Engineer: The target is a bacterial plasmid stabilization system protein: MSRYRVQYSPAAYEDLRAVYRYIALELQAEETAQHQTTRIRRAVRTLDRFPHRHPTVDWEPWMSMGVHKVPVDNYYVFYRVNEDRATVTVLRIFYAGRDIENII

The starting minibinder is: DIWDILYFIIKKAWAAINSPGASEEKRRKGRRLLDLAARYIDDPSSVSLEEIREAFREVKKAN

Backbone model:
Amino acid sequence: MSRYRVQYSPAAYEDLRAVYRYIALELQAEETAQHQTTRIRRAVRTLDRFPHRHPTVDWEPWMSMGVHKVPVDNYYVFYRVNEDRATVTVLRIFYAGRDIENII
Amino acid sequence: DIWDILYFIIKKAWAAINSPGASEEKRRKGRRLLDLAARYIDDPSSVSLEEIREAFREVKKAN
């Protein structure tokens, strides 16, 4: 069983910050924002083991590039596994109600 | 902004690989471009944006 180094791409890091800002500032719910982003970060941390357990997305080119998705509450986390480097790179974090296939 | 650039490049590489009329050279250059983009995603220090841009120009040049 391999351990993977989990990292965020710059875009994913900014996505997470945007999730926090939206809930904390626009919805005026700072405690909820903290809990939501904490739950996302925790789920991401678990990808250090068995990262292939979540299915790949079902649209190209991302399916063939090995992009997986995992739900965390009302969000999807998209990530890619590099076996040779033993890394998991989180690519994007989007609200699950968005038309994600037209965004990426 | 870097995601927008990579997204565009990855889609162009994919199209080059899978175009029905593409030459073997174009498909090969598309696969290389896709590989460079994936390597950049996995480790930005492993490949430069200039390498990716040059590979993209090669795909555009190929028939």

Analyst: All structures and outcomes here are computed predictions, not laboratory measurements.

Engineer: What does valine in place of Ile10, in the binder's first helix, do?

Analyst: Ile10 rests against the target's Pro61, Trp62 and Met65. The design is predicted to bind about as well as the start, which remains the current lead. Valine reaches the same residues, so a smaller branched side chain seems sufficient, although binder Tyr7 loses a hydrogen bond to the backbone of target Ile104.

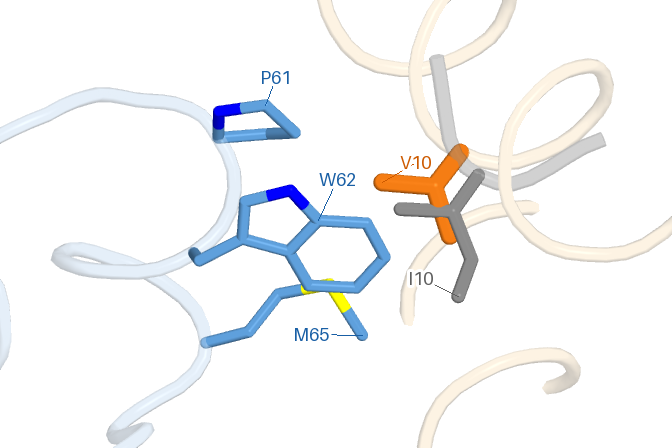
Valine (orange) in place of Ile10 (gray), with target Pro61, Trp62 and Met65 (blue). The close-ups each come from a single predicted structure, whose polar contacts are dashed; the text follows the consensus of the predictions, so the two can differ.

Engineer: How about tyrosine in place of Lys11 and asparagine in place of Trp14, on the same helix?

Analyst: Both original residues touch target Pro61, and Trp14 also covers target Glu60 and Ser64. This design is predicted to bind worse. It has no reliable placement on the target. Losing the broad tryptophan ring may be costly, but the mutations cannot be judged separately.

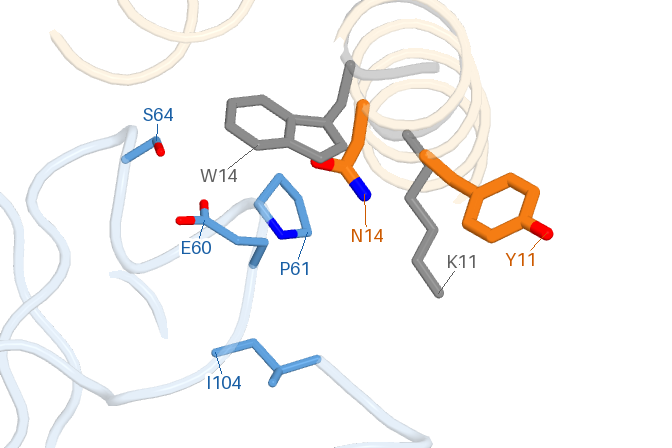
Tyrosine in place of Lys11 and asparagine in place of Trp14, with target Glu60, Pro61, Ser64 and Ile104.

Engineer: And isoleucine in place of Tyr7, with leucine in place of Trp14?

Analyst: Tyr7 lies against target Trp62 and Ile104, while Trp14 covers the patch around target Pro61. Predicted binding is worse. The docking is too uncertain to assign new contacts. Both replacements are hydrophobic, which suggests that size or shape also matters at one or both positions.

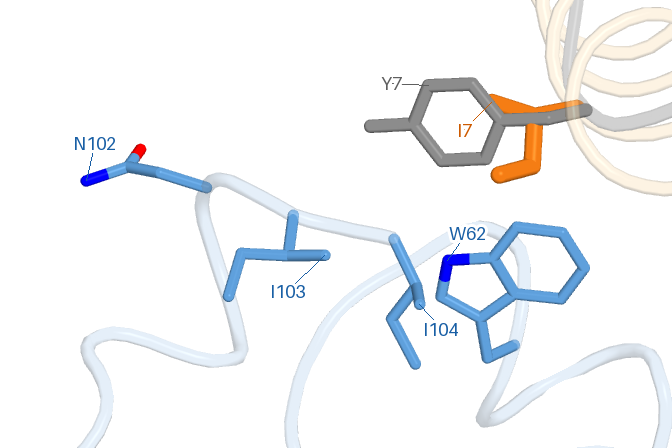
Isoleucine in place of Tyr7, overlaid on the earlier pose, with target Trp62, Asn102, Ile103 and Ile104.

Engineer: In the second helix, what about asparagine in place of Ala38 and alanine in place of Asp42?

Analyst: Ala38 only grazes target Met65 and Arg80. Asp42 forms a salt bridge with Arg80, a hydrogen bond with target Asn82 and a backbone hydrogen bond with target Gln7. The pair is predicted to bind worse. The binder sits differently: Asn38 meets Gln7 and hydrogen-bonds to the backbone of target Tyr8, while Ala42 just brushes target Arg45. Removing the carboxylate may release an anchor for the original orientation.

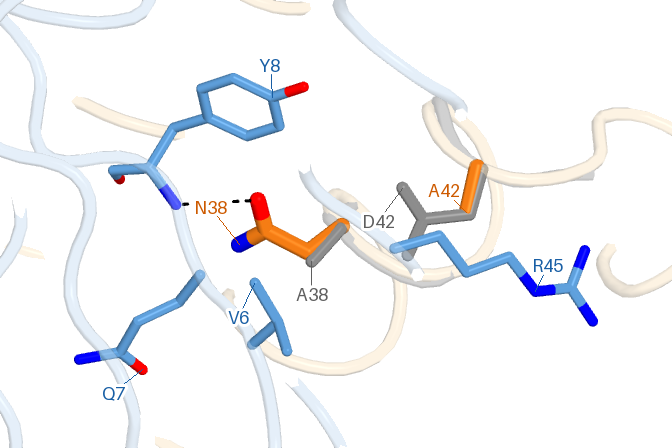
Asparagine in place of Ala38 and alanine in place of Asp42, with the old binder overlaid on the new pose near target Gln7, Tyr8 and Arg45.

Engineer: What happens with tyrosine in place of Trp14 and glutamate in place of Asp42?

Analyst: Trp14 covers target Glu60, Pro61 and Ser64, and Asp42 pairs with target Arg80. This design is predicted to bind far worse, and no dependable arrangement emerges. Keeping an aromatic ring and a negative charge is apparently insufficient, perhaps because the ring is smaller or the acid longer.

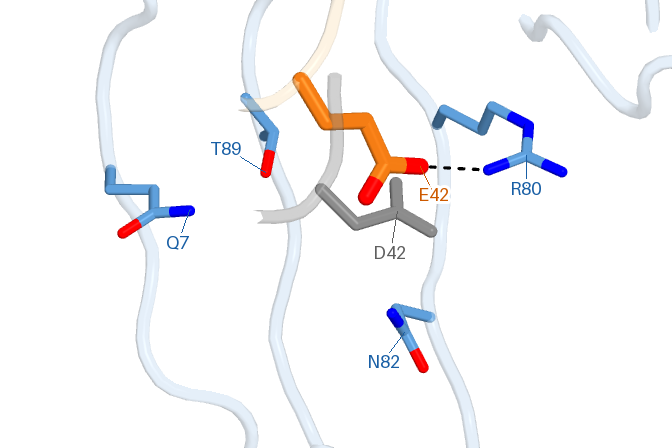
Glutamate in place of Asp42, with target Gln7, Arg80, Asn82 and Thr89.

Engineer: And arginine in place of Lys11, plus alanine in place of Asp43?

Analyst: Lys11 touches target Pro61, and Asp43, in a binder loop, makes a salt bridge with target Arg85. Predicted binding is essentially unchanged, so neither mutation is kept. Arg11 still meets Pro61, and Ala43 touches Arg85 without the charge pairing, which therefore looks dispensable. Binder Trp3 moves from target Leu91 and Arg92 toward Ser9 and Pro10, and binder Tyr7 loses its hydrogen bond.

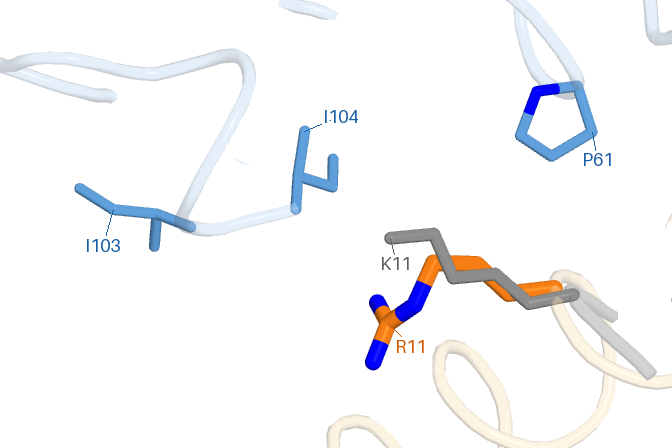
Arginine in place of Lys11, with target Pro61, Ile103 and Ile104.

Engineer: What does isoleucine in place of Ala38 do alone?

Analyst: The alanine scarcely reaches target Met65 and Arg80. The design is predicted to bind worse. Ile38 packs against Met65, while binder Trp3 and Tyr7 rearrange as in the previous design. That rearrangement carries no clear cost there, so the contacts do not explain this result.

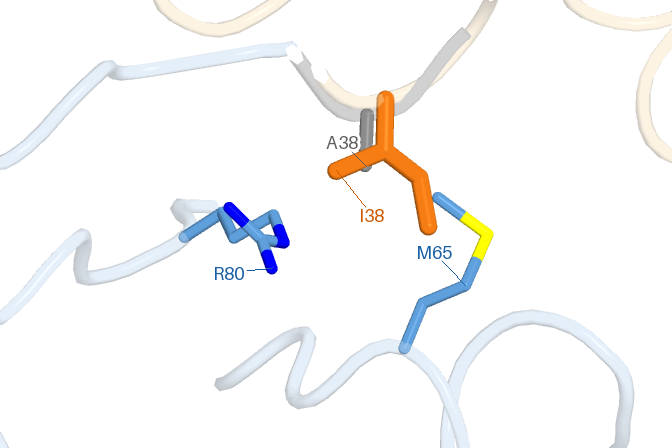
Isoleucine in place of Ala38, with target Met65 and Arg80.

Engineer: How about phenylalanine in place of Ile41, a turn along that helix?

Analyst: Ile41 lightly contacts target Met65, Thr89 and Leu91. The mutant is predicted to bind worse, and its position on the target is uncertain. A rigid ring may fit this space poorly.

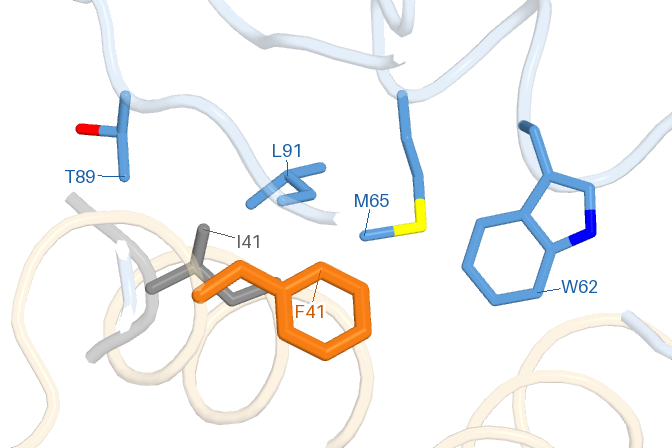
Phenylalanine in place of Ile41, with target Trp62, Met65, Thr89 and Leu91.

Engineer: What about asparagine in place of Lys11 and methionine in place of Leu34?

Analyst: Lys11 meets target Pro61, and Leu34, on the second helix, meets target Met65. Together the mutations are predicted to weaken binding. Both contacts survive, and binder Ala38 also settles against Met65, so the contacts offer no clear cause.

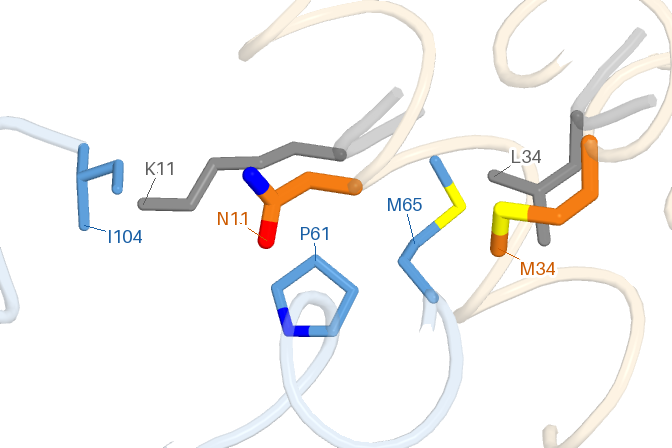
Asparagine in place of Lys11 and methionine in place of Leu34, with target Pro61, Met65 and Ile104.

Engineer: On the third helix, what about glutamate in place of Arg57 and arginine in place of Lys60?

Analyst: Neither original residue consistently touches the target. The design is predicted to bind about the same, leaving the start as the current lead. The replacements make no lasting contact either, which probably explains why even a charge reversal is tolerated.

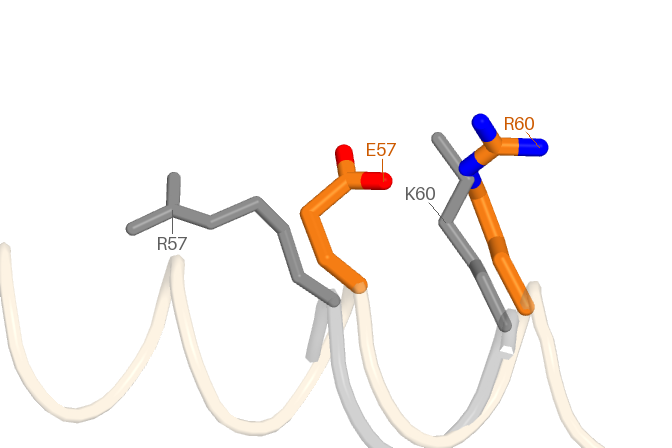
Glutamate in place of Arg57 and arginine in place of Lys60, with no target residue near enough to show.

Engineer: And glutamine in place of Trp3 with valine in place of Tyr7, both in the first helix?

Analyst: Trp3 contacts target Ala11, Trp62, Leu91 and Arg92. Tyr7 contacts target Trp62 and Ile104, hydrogen-bonding to the latter's backbone. This design is predicted to bind better and becomes the current lead. Gln3 keeps only Ala11, Val7 keeps Trp62, and binder Lys11 takes over the hydrogen bond to Ile104. Smaller side chains may let the helix settle more comfortably, though neither mutation can be credited alone.

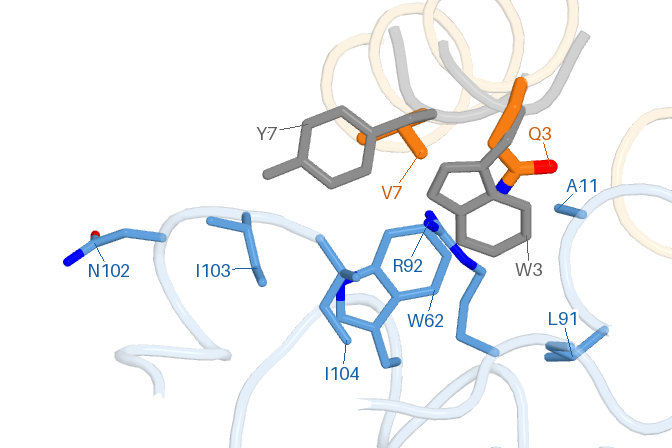
Glutamine in place of Trp3 and valine in place of Tyr7, with target Ala11, Trp62, Leu91, Arg92 and Ile104.

Engineer: From that lead, what does tyrosine in place of Asp42 do?

Analyst: Asp42 engages target Gln7, Arg80 and Asn82. The design is predicted to bind far worse, with no trustworthy docking. This single mutation shows the position's sensitivity, probably because a bulky neutral ring cannot replace a compact acid beside Arg80.

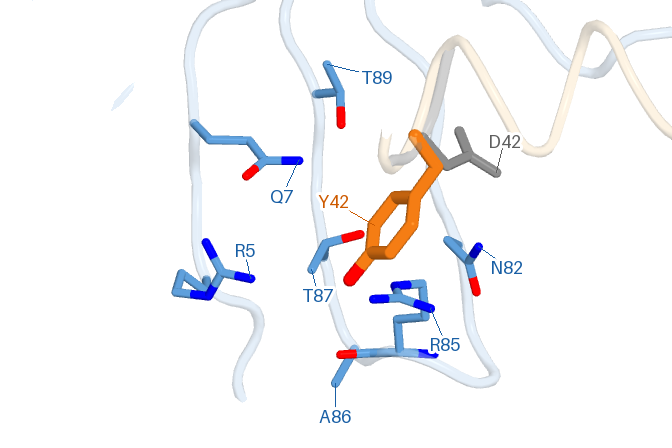
Tyrosine in place of Asp42, overlaid on the earlier pose, with target residues including Gln7, Asn82, Arg85 and Thr89.

Engineer: What about glutamate in place of Gln3 and phenylalanine in place of Asp42?

Analyst: Gln3 touches target Ala11, and Asp42 holds the polar contacts around target Arg80. Predicted binding is far worse, and the binder's placement is unresolved. Phenylalanine cannot form the salt bridge, which is a likely cause, although Glu3 may contribute.

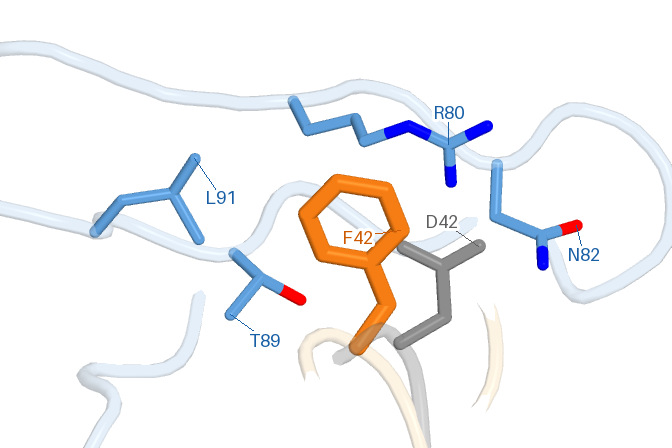
Phenylalanine in place of Asp42, overlaid on the earlier pose, with target Arg80, Asn82, Thr89 and Leu91.

Engineer: And leucine in place of Ile10, with phenylalanine in place of Trp14?

Analyst: Ile10 contacts target Pro61, Trp62 and Met65, and Trp14 contacts target Glu60, Pro61 and Ser64. This pair is predicted to bind far worse. Leu10 keeps the same partners, but the binder shifts, and Phe14 lies on Ser64 and Met65. Binder Lys11 loses Pro61 and its bond to target Ile104, which binder Gln3 and Leu6 now contact. Every design lacking Trp14 so far fares worse, suggesting that its large ring matters, but each carries another mutation.

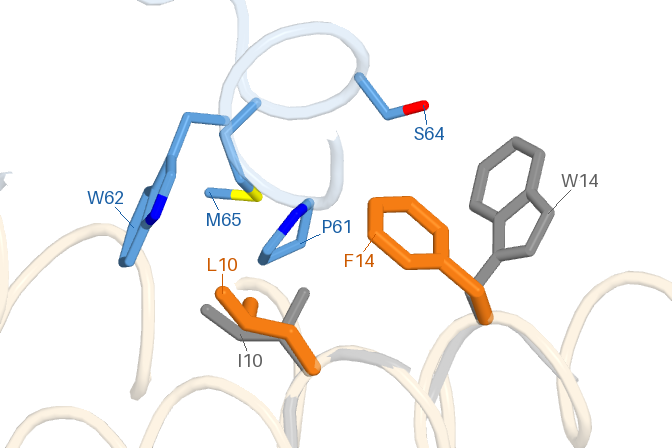
Leucine in place of Ile10 and phenylalanine in place of Trp14, with the old binder overlaid on the new pose near target Pro61, Trp62, Ser64 and Met65.

Engineer: What happens with tryptophan in place of Leu34?

Analyst: Leu34 touches only target Met65. The design is predicted to bind better, so Trp34 joins the current lead. Its ring spans target Pro61, Ser64 and Met65, and that wider coverage of the target helix probably accounts for the gain. Binder Gln3 also moves to target Ile104, while binder Val7 and Lys11 engage target Asn102.

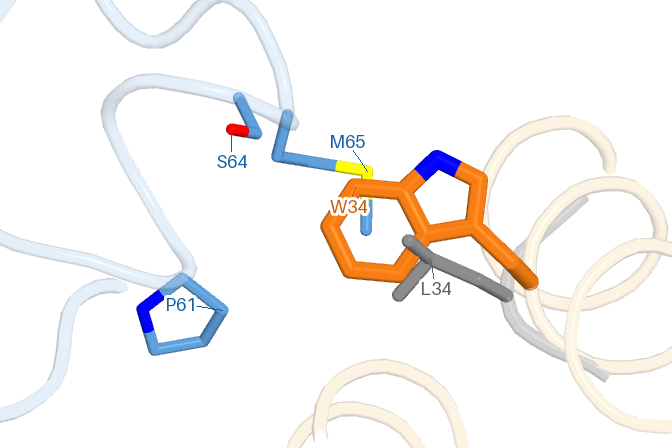
Tryptophan in place of Leu34, with target Pro61, Ser64 and Met65.

Engineer: How about tryptophan in place of Gln3 and methionine in place of Ile41?

Analyst: In the current lead, both residues rest on target Ile104. The design is predicted to bind better, and both mutations carry forward. Trp3 covers target Leu91, Arg92 and Ile104, and Met41 reaches target Met65 and Leu91, although the contacts with target Asn102 disappear. Flexible methionine may fit where phenylalanine seems not to, but the restored tryptophan could equally supply the gain.

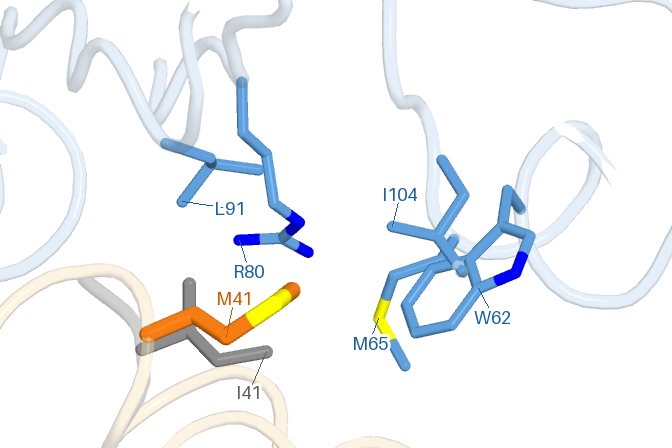
Methionine in place of Ile41, with target Trp62, Met65, Arg80, Leu91 and Ile104.

Engineer: And leucine in place of Trp34, with glutamine in place of Met41?

Analyst: Trp34 spans target Pro61, Ser64 and Met65, while Met41 bridges target Met65 and Leu91. This design is predicted to bind far worse. Leu34 retains only Met65, Gln41 hydrogen-bonds to target Arg80, and binder Asp42 loses target Asn82. Undoing the favorable tryptophan likely explains part of the drop, and the new hydrogen bond apparently cannot offset the lost nonpolar packing.

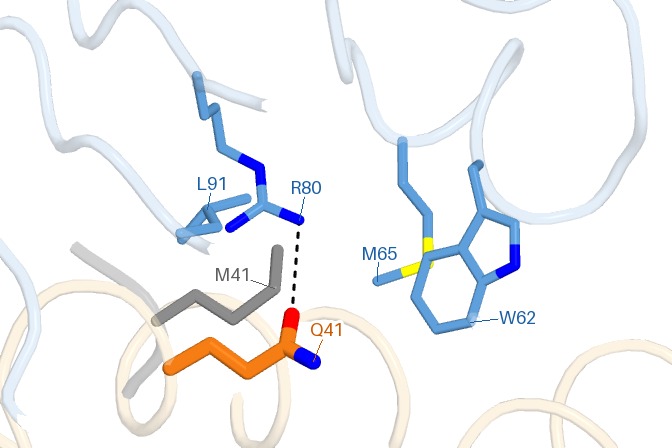
Glutamine in place of Met41, with target Trp62, Met65, Arg80 and Leu91.

Engineer: What about valine in place of Lys11 and isoleucine in place of Ala38?

Analyst: Lys11 touches target Pro61, and Ala38 now rests on target Met65. The pair is predicted to bind far worse. Both contacts persist. Binder Trp14 loses target Ser64 but gains a hydrogen bond to target Glu60, and binder Asp42 packs less closely with target Asn82. These modest changes hardly explain so large a drop, though Ile38 is suspect because it is also unfavorable alone.

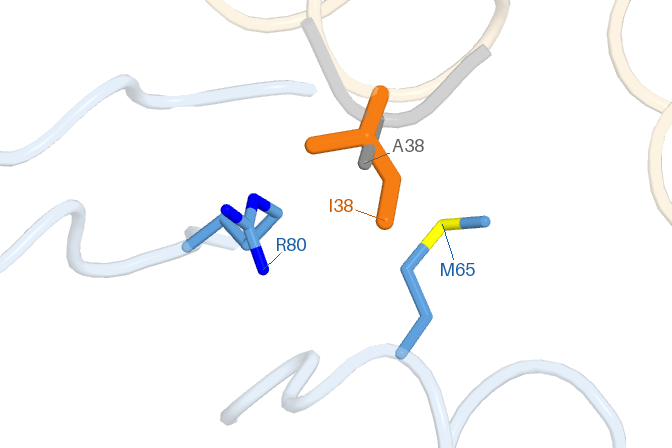
Isoleucine in place of Ala38, with target Met65 and Arg80.

Engineer: Which design comes out best overall?

Analyst: The one with valine in place of Tyr7, tryptophan in place of Leu34 and methionine in place of Ile41, with Trp3 restored. It is predicted to bind far better than the start, and its modelled interface is confident.

Its sequence is: DIWDILVFIIKKAWAAINSPGASEEKRRKGRRLWDLAARYMDDPSSVSLEEIREAFREVKKAN

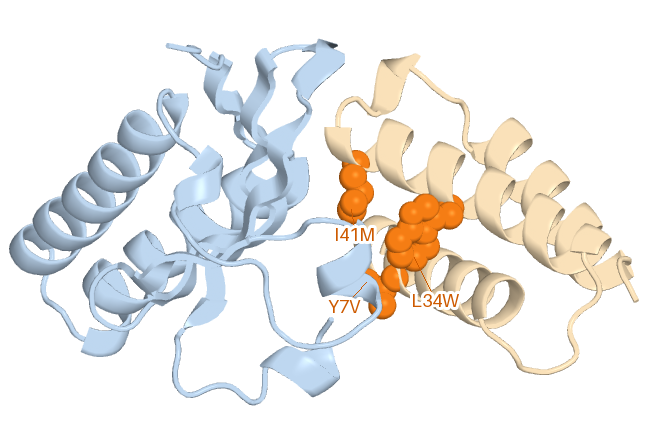
The final complex, with the target pale blue, the binder pale orange and side chains that differ from the start as orange spheres.

Engineer: What does this target want from a binder?

Analyst: The predictions favor broad nonpolar coverage of the target helix bearing Pro61, Trp62, Ser64 and Met65. The binder supplies this with tryptophans at 14 and 34, compact hydrophobic residues at 7 and 10, and a small alanine at 38. Its Met41 and Trp3 extend the packing to target Leu91, though their benefit is seen only together. They also favor a short acid, binder Asp42, facing target Arg80, Asn82 and Gln7. Binder positions 43, 57 and 60 appear tolerant, and position 11 accepts lysine or arginine beside target Pro61.

The predictions argue against an aromatic residue at binder position 42, isoleucine at 38 and phenylalanine at 41. Less directly, because the evidence comes from paired mutations, they also disfavor other replacements for Asp42, a polar residue at 41 and shrinking Trp14.